# Nanobody substitutions at the interface with fluoroacetyl-CoA thioesterase

The starting design is a 120-residue nanobody that sits against a bacterial fluoroacetyl-CoA thioesterase, using CDR3 and part of its framework. All structures and changes in binding described here come from computation, not experiment.

Target sequence: MKEVPADLQEELTIATTPEMGTTHLGPGRSFYSTPSLVGHIEALCLRMLSRFLDEGENSVGYRVEVKHLAPTPIGQRVTIRGRLVEADGRRFVFTVEAYNEGGVKIAEGLHERRVIDVSRFVERAASPR

Starting nanobody: QVQLVESGGGLVQPGGSLRLSCAASGFTISDYMISWVRQAPGEGFEWVSSINKGGRITDGDSAKGRFTTSRDDAKNTLYLQMSNLQPEDTGVYYCATTEIIGKYRLIHSWGQGTQVTVSS

Co-folded model of the target and the binder:
């Protein structure tokens, strides 16, 4: 893998669609769900590392620790920010934050990823041990 | 500076037509998947259509049969030709650079949007 900058940070904006919303709160009460938030956090951090990977490499999620601090109605935009805070060999830890259109912080936490060789990872997963 | 600017919106009667434009600057539009996304008042965002790097167009359900997406690489511009417009097509139309990572659709850049109003 290529050298990853110590100050790596990125953001992206999510257009919240009905599929990203909660369904258990009744009609007309759809909010940006925690599973969607977690999935978007993973996607951001995966992308942040993707530019520094060699052929045959990828990253896998190891840990997600996220507080979903405030609700966001479906139809608002969400901004997710990630910042690299720890890099140790093939282990990478990001702080993450998310904001709704009102500038309200709706999430904060950590996401840890591990860079793997895809062939070796697949072989190890297929082994009984 | 990366920028997307939508234009061509306006007021139109039911059954009418509009052509939206999205002028890109600071990047080459053909290097990205570019999409049209819309939002009606009080509603969630709805995917309208996409064009990938190779020029392949994928239409959302609302666009099929009525809307045509195209890209002019020489002008660095994306277009949406809308026909047979109905009141439910009312909303703000955005163009956006998009990327698919795994099962997730990510947006890197948005325009400010252009208002389309279909009213009798």
């Amino acid at each position: 893998m290529k050298e990853v900058p110590a100050d790596l940070q990125e953001e992206l904006t999510i257009a919240t669609t009905p599929e990203m919303g909660t369904t258990h709160l009744g009609p007309g009460r759809s909010f940006y769900s925690t599973p969607s938030l977690v999935g978007h956090i993973e996607a951001l951090c995966l992308r942040m590392l993707s530019r520094f990977l060699d052929e045959g490499e990828n990253s896998v999620g190891y840990r997600v620790e996220v507080k979903h601090l405030a609700p966001t109605p479906i139809g608002q935009r969400v901004t997710i920010r990630g910042r690299l805070v720890e890099a140790d060999g093939r282990r990478f830890v990001f702080t993450v934050e998310a904001y709704n259109e009102g500038g309200v912080k709706i999430a904060e936490g950590l996401h840890e990823r591990r860079v793997i060789d895809v062939s070796r990872f697949v072989e190890r997963a297929a082994s009984p041990r | 500076q990366v920028q997307l600017v939508e234009s061509g919106g306006g007021l139109v009667q039911p059954g009418g037509s509009l052509r939206l434009s999205c002028a890109a600057s600071g990047f080459t539009i053909s290097d990205y998947m570019i999409s049209w996304v819309r939002q009606a008042p009080g509603e969630g965002f709805e995917w309208v259509s996409s064009i990938n790097k190779g020029g392949r167009i994928t239409d959302g359900d609302s666009a099929k049969g009525r809307f045509t997406t195209s890209r002019d690489d020489a002008k660095n511009t994306l277009y949406l030709q809308m026909s047979n417009l109905q009141p439910e097509d009312t909303g703000v139309y955005y163009c956006a650079t998009t990327e698919i990572i795994g099962k997730y659709r990510l947006i890197h850049s948005w325009g400010q949007g252009t208002q389309v109003t279909v009213s009798s």

Residues are numbered sequentially along each chain, not by an antibody scheme. In CDR3, the binder's Tyr104 lies against Gly39, His40 and Ala43 of a target helix. Further along that helix, Ile101 meets target Leu46 and Arg47, and the arginine also takes a salt bridge from binder Glu99 and a hydrogen bond from His108. Binder Leu106 spans target Ala43 and the strand residue Leu12, while Ile107 touches target Ala15.

The framework covers the target's strands. Binder Phe45 rests on Ala15, Gly75 and Arg77 and makes a backbone hydrogen bond with Thr16, and binder Trp110 covers Thr13, Ala15 and Arg77. The binder's Gln39 and Tyr94 hydrogen-bond to the target's Gly75 backbone and Arg77, respectively.

Each mutant is made from the running best, initially this design, and compared with it. Substitutions always refer to the binder.

## Y104I

Isoleucine replaces the CDR3 tyrosine that covers target Gly39, His40 and Ala43. Predicted affinity falls, and the mutant has no reliable placement on the target. Glycine and alanine leave a shallow patch on the helix, which probably suits a flat ring better than a shorter, branched side chain.

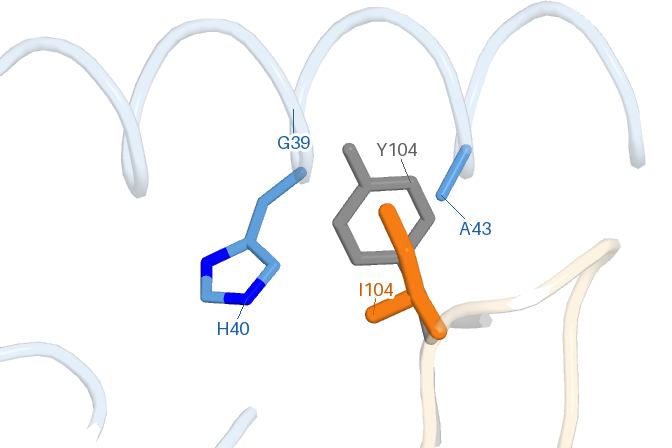
Y104I beside target Gly39, His40 and Ala43, with the old side chain gray, the new one orange and target residues blue. These views use one predicted model apiece and draw its polar contacts as dashes; the description keeps to bonds found in a majority of the models.

## Y104V

Valine takes the place of the same tyrosine over target Gly39, His40 and Ala43. This too is a predicted loss, with an uncertain binding mode. Hydrophobicity alone seems insufficient here, since valine lacks both the reach and the aromatic face of the ring. Tyr104 stays.

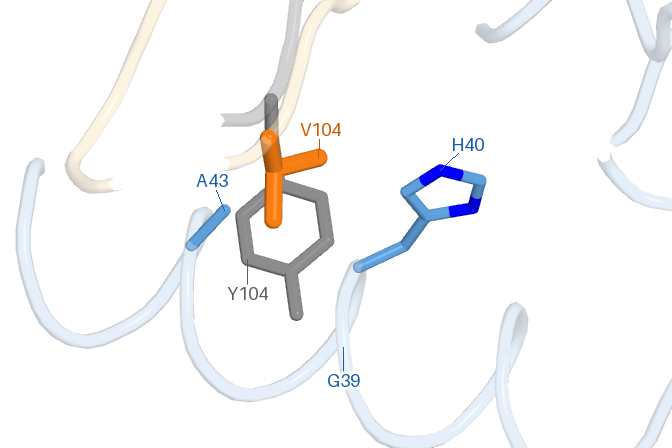
Y104V with target Gly39, His40 and Ala43.

## H108Y

His108, in CDR3, lies against target Arg47 and hydrogen-bonds to it. Changing it to tyrosine is predicted to be helpful, and the mutant becomes the running best.

Tyr108 keeps both interactions with the arginine and also reaches target Leu12, while binder Ile107 gains contact with target Thr13. The longer ring plausibly helps by adding nonpolar contact with the strand while remaining a polar partner for the helix.

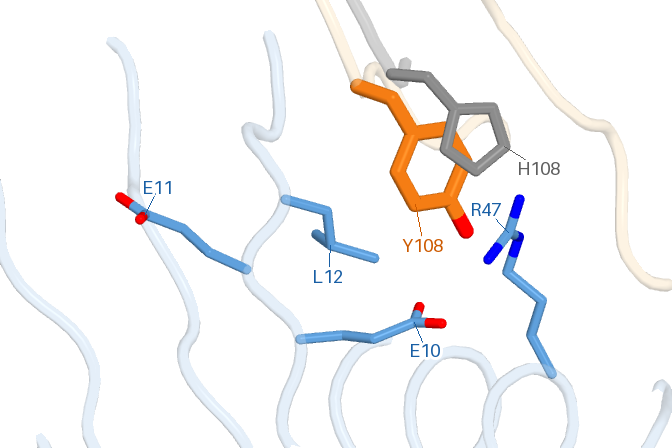
H108Y among target Glu10, Glu11, Leu12 and Arg47.

## E99P

Proline replaces CDR3 Glu99, which rests against target Arg47 and forms a salt bridge with it. The result is a large predicted loss, and the complex cannot be modelled with confidence. Proline removes the charge, but it also removes a backbone NH and restricts the chain near the base of CDR3. A distorted loop could therefore be responsible, so this does not show that the salt bridge is required.

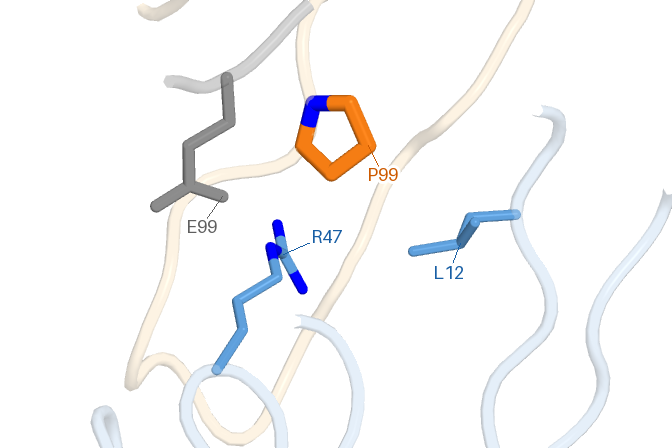
E99P near target Leu12 and Arg47, with the mutant laid onto the earlier design's pose.

## Y108T

Tyr108, which touches target Leu12 and hydrogen-bonds to Arg47, becomes threonine. The mutant scores below the running best in predicted binding. Thr108 only grazes the arginine and no longer meets the leucine. Although it retains a hydroxyl, it is probably too short to use it as tyrosine does.

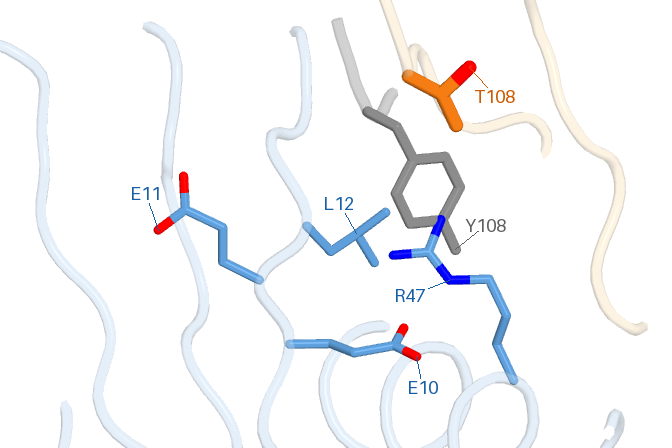
Y108T with target Glu10, Glu11, Leu12 and Arg47.

## Y104Q and L106I

Two CDR3 residues change together: Tyr104, over target Gly39, His40 and Ala43, and Leu106, between target Leu12 and Ala43. Predicted affinity falls sharply, and no dependable pose emerges. Glutamine gives up the ring, while isoleucine moves the branch closer to the backbone and may fit the space less well. The earlier results at 104 make glutamine a suspect, but the two effects cannot be separated.

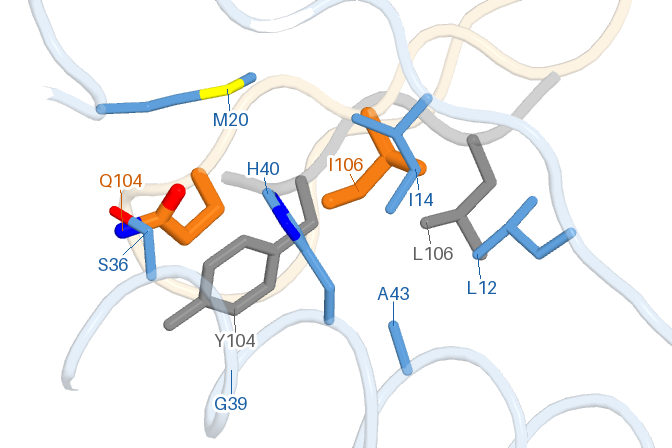
Y104Q and L106I near target Leu12, Ile14, Gly39, His40 and Ala43.

## I107W and Y108W

Ile107 lies on target Thr13 and shares a backbone hydrogen bond with it, and Tyr108 contacts target Leu12 and Arg47. Turning both into tryptophan is predicted to be very harmful, leaving the nanobody's position unresolved. Adjacent indoles may be too bulky to let the CDR3 backbone lie against the target strand, though either substitution could be the main cause.

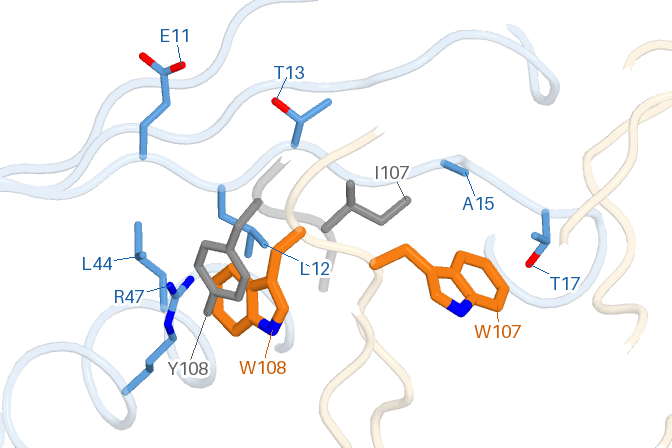
I107W and Y108W near target Leu12, Thr13, Ala15 and Arg47.

## I107F and Y108T

Here phenylalanine replaces Ile107 at target Thr13, and threonine replaces Tyr108 at target Leu12 and Arg47. The pair gives a large predicted loss and no trustworthy model of the complex. Y108T alone cost less and kept a defined pose, so Phe107 likely adds to the damage, perhaps by disturbing the backbone pairing with the strand.

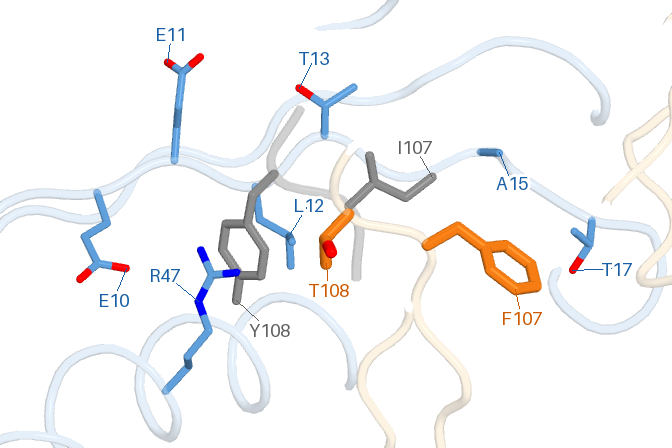
I107F and Y108T near target Leu12, Thr13, Ala15 and Arg47.

## T58Y and Y108T

Thr58, in CDR2, has no persistent contact with the target. It becomes tyrosine, while threonine again replaces the Tyr108 that meets target Leu12 and Arg47. The mutant scores far below the running best in predicted affinity, and its placement is uncertain. The drop exceeds that of Y108T alone, which implicates T58Y, but the contacts do not explain why.

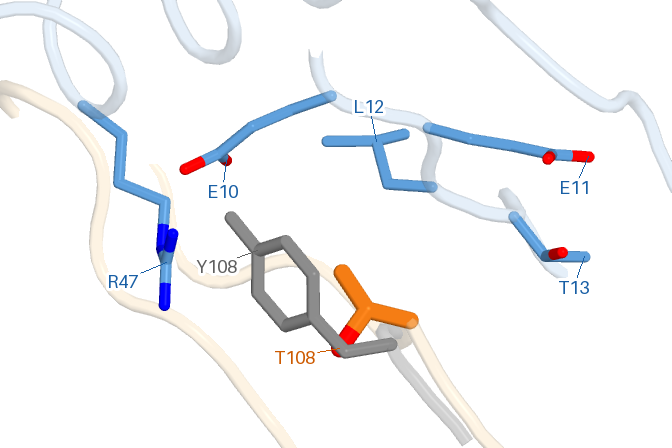
Y108T near target Leu12, Thr13 and Arg47, with the mutant laid onto the earlier design's pose.

## Y108E

Glutamate replaces Tyr108, whose ring contacts target Leu12 and Arg47. Predicted affinity falls steeply, and the model does not settle on a pose. An acid might seem a natural partner for arginine, but charge alone evidently does not suffice. The ring's packing is gone, and the long side chain may put its carboxylate in a poor position, possibly near target Glu10 and Glu11.

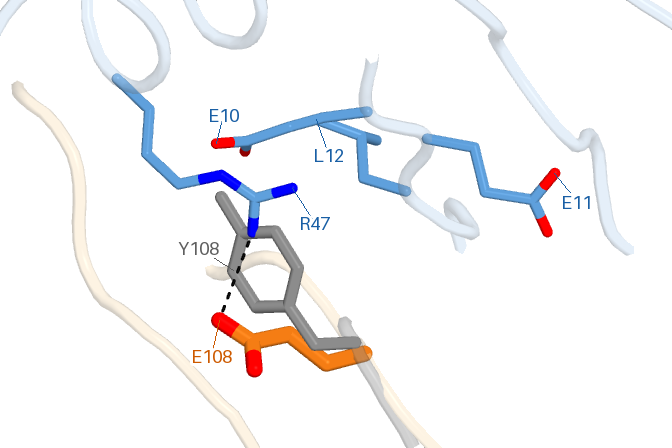
Y108E with target Glu10, Glu11, Leu12 and Arg47.

## I101T

In the running best, CDR3 Ile101 sits against target Ala43 and Arg47. Threonine here brings a large predicted loss, with no convincing binding mode. It keeps the branching of isoleucine but is smaller and polar, and its hydroxyl is probably ill suited to the alanine methyl and the aliphatic stem of the arginine.

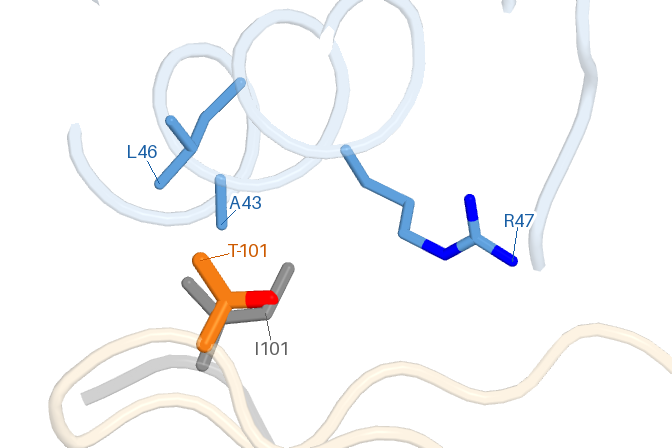
I101T beside target Ala43, Leu46 and Arg47.

## I101V and Y108D

Valine replaces Ile101, on target Ala43 and Arg47, and aspartate replaces Tyr108, on target Leu12 and Arg47. Together they give a large predicted gain, and both are carried forward as the new running best.

Val101 keeps the contacts of isoleucine, Asp108 forms a salt bridge with target Arg47, and binder Leu106 now touches that arginine too. Valine is about the size of threonine, which suggests polarity was the problem in I101T. Aspartate may place its charge better than glutamate does, or the smaller residue at 101 may let the loop settle differently. Neither substitution is tested alone, so the credit belongs to the pair.

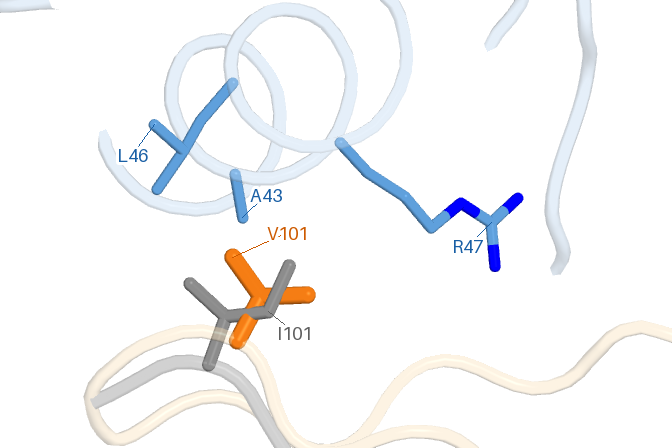
I101V beside target Ala43, Leu46 and Arg47.

## D108T

Threonine replaces Asp108, the new salt-bridge partner of target Arg47. The substitution is predicted to be harmful. Thr108 makes only marginal contact with the arginine, and binder Leu106 loses its contact there. With Val101 held constant, aspartate is thus preferred to threonine, probably because it engages the arginine in this arrangement of the loop.

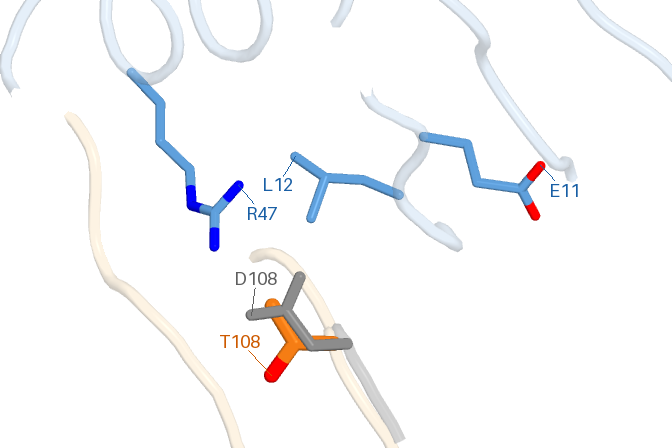
D108T with target Glu11, Leu12 and Arg47.

## E99I

Glu99, still salt-bridged to target Arg47, becomes isoleucine. Predicted affinity rises, making this mutant the running best.

Ile99 nestles against target Leu12 and Arg47, and its neighbours rearrange. Binder Leu106 gains target Ile14, and Asp108 gains target Leu12. Val101 and Leu106 leave the arginine, and Asp108 loses its salt bridge as well. Broader hydrophobic packing between strand and helix apparently outweighs the lost ion pairs. This also suggests that E99P suffered more from proline's backbone than from the missing charge.

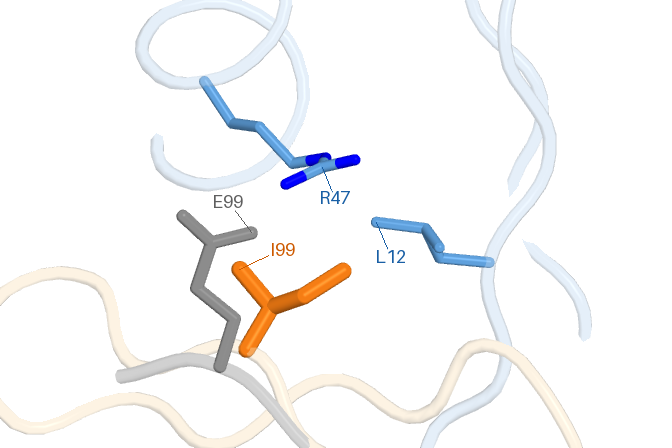
E99I with target Leu12 and Arg47.

## I99E and V101Y

Ile99, against target Leu12 and Arg47, returns to glutamate, and Val101, now against target Ala43 and Leu46, becomes tyrosine. The mutant scores far below the running best in predicted binding.

Glu99 and Asp108 both regain salt bridges to target Arg47, and Tyr101 touches target Leu46 and Arg47 but not Ala43. Binder Leu106 loses target Ile14, and Asp108 loses target Leu12. Undoing E99I likely accounts for part of the loss, and the bulky ring may add to it by holding the loop off the helix. The restored salt bridges do not compensate.

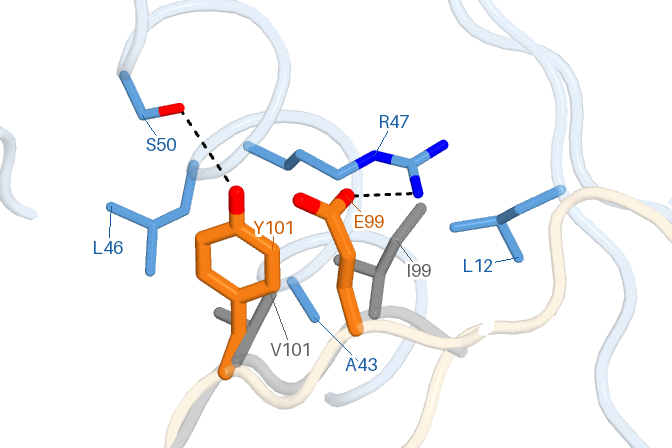
I99E and V101Y near target Leu12, Ala43, Leu46 and Arg47.

## L106G

Leu106 fills the space among target Leu12, Ile14 and Ala43. Reducing it to glycine is predicted to be very harmful, and the nanobody no longer has a well-defined position. The substitution probably empties a hydrophobic pocket between strand and helix while also making CDR3 more flexible.

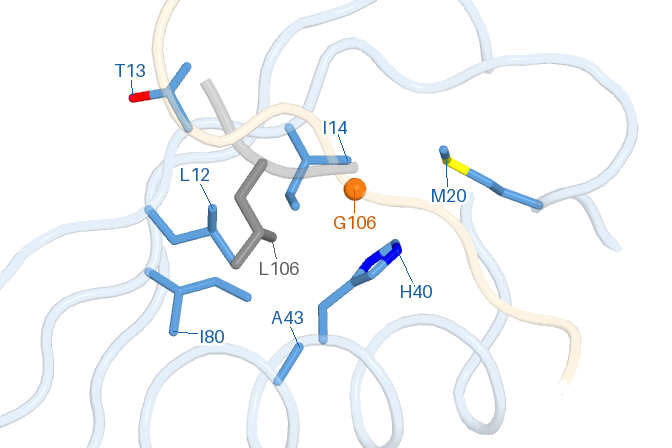
L106G amid target Leu12, Thr13, Ile14, His40 and Ala43.

## The final design and what the target favors

The best design overall is the E99I mutant, which differs from the start by E99I, I101V and H108D. It scores far above the starting design in predicted affinity, and its interface is modelled with confidence.

Final nanobody: QVQLVESGGGLVQPGGSLRLSCAASGFTISDYMISWVRQAPGEGFEWVSSINKGGRITDGDSAKGRFTTSRDDAKNTLYLQMSNLQPEDTGVYYCATTIIVGKYRLIDSWGQGTQVTVSS

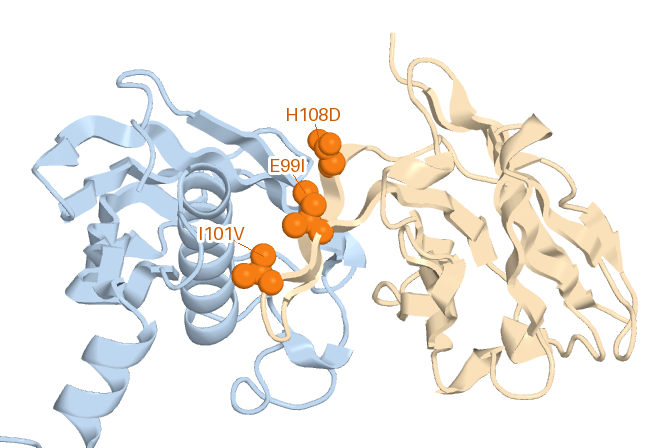
The final complex, with the target pale blue, the binder pale orange and side chains that differ from the start as orange spheres.

The predictions favor a CDR3 that lays well-fitted nonpolar side chains between the target's strand and helix. That means leucine at binder position 106 for target Leu12, Ile14 and Ala43, isoleucine at 99 for Leu12 and Arg47, and a compact aliphatic residue at 101 for Ala43 and Leu46. Binder Tyr104 supplies a flat ring over target Gly39, His40 and Ala43, and Ile107 pairs its backbone with target Thr13.

Position 108 appears to depend on context: tyrosine is favored alongside Ile101, and aspartate performs well alongside Val101. In the final model, Asp108 touches target Leu12 and has no salt bridge, so ion pairs with Arg47 are a poor guide to predicted affinity. Framework Gln39, Phe45 and Trp110 continue to hold the target's strands, although no mutant tests them.

The predictions argue against proline at 99, threonine at 101, small aliphatic residues at 104, glycine at 106, and threonine or glutamate at 108. Aromatic residues at 58, 101 and 107, and tryptophan at 108, also warrant caution, though each is seen only together with another substitution.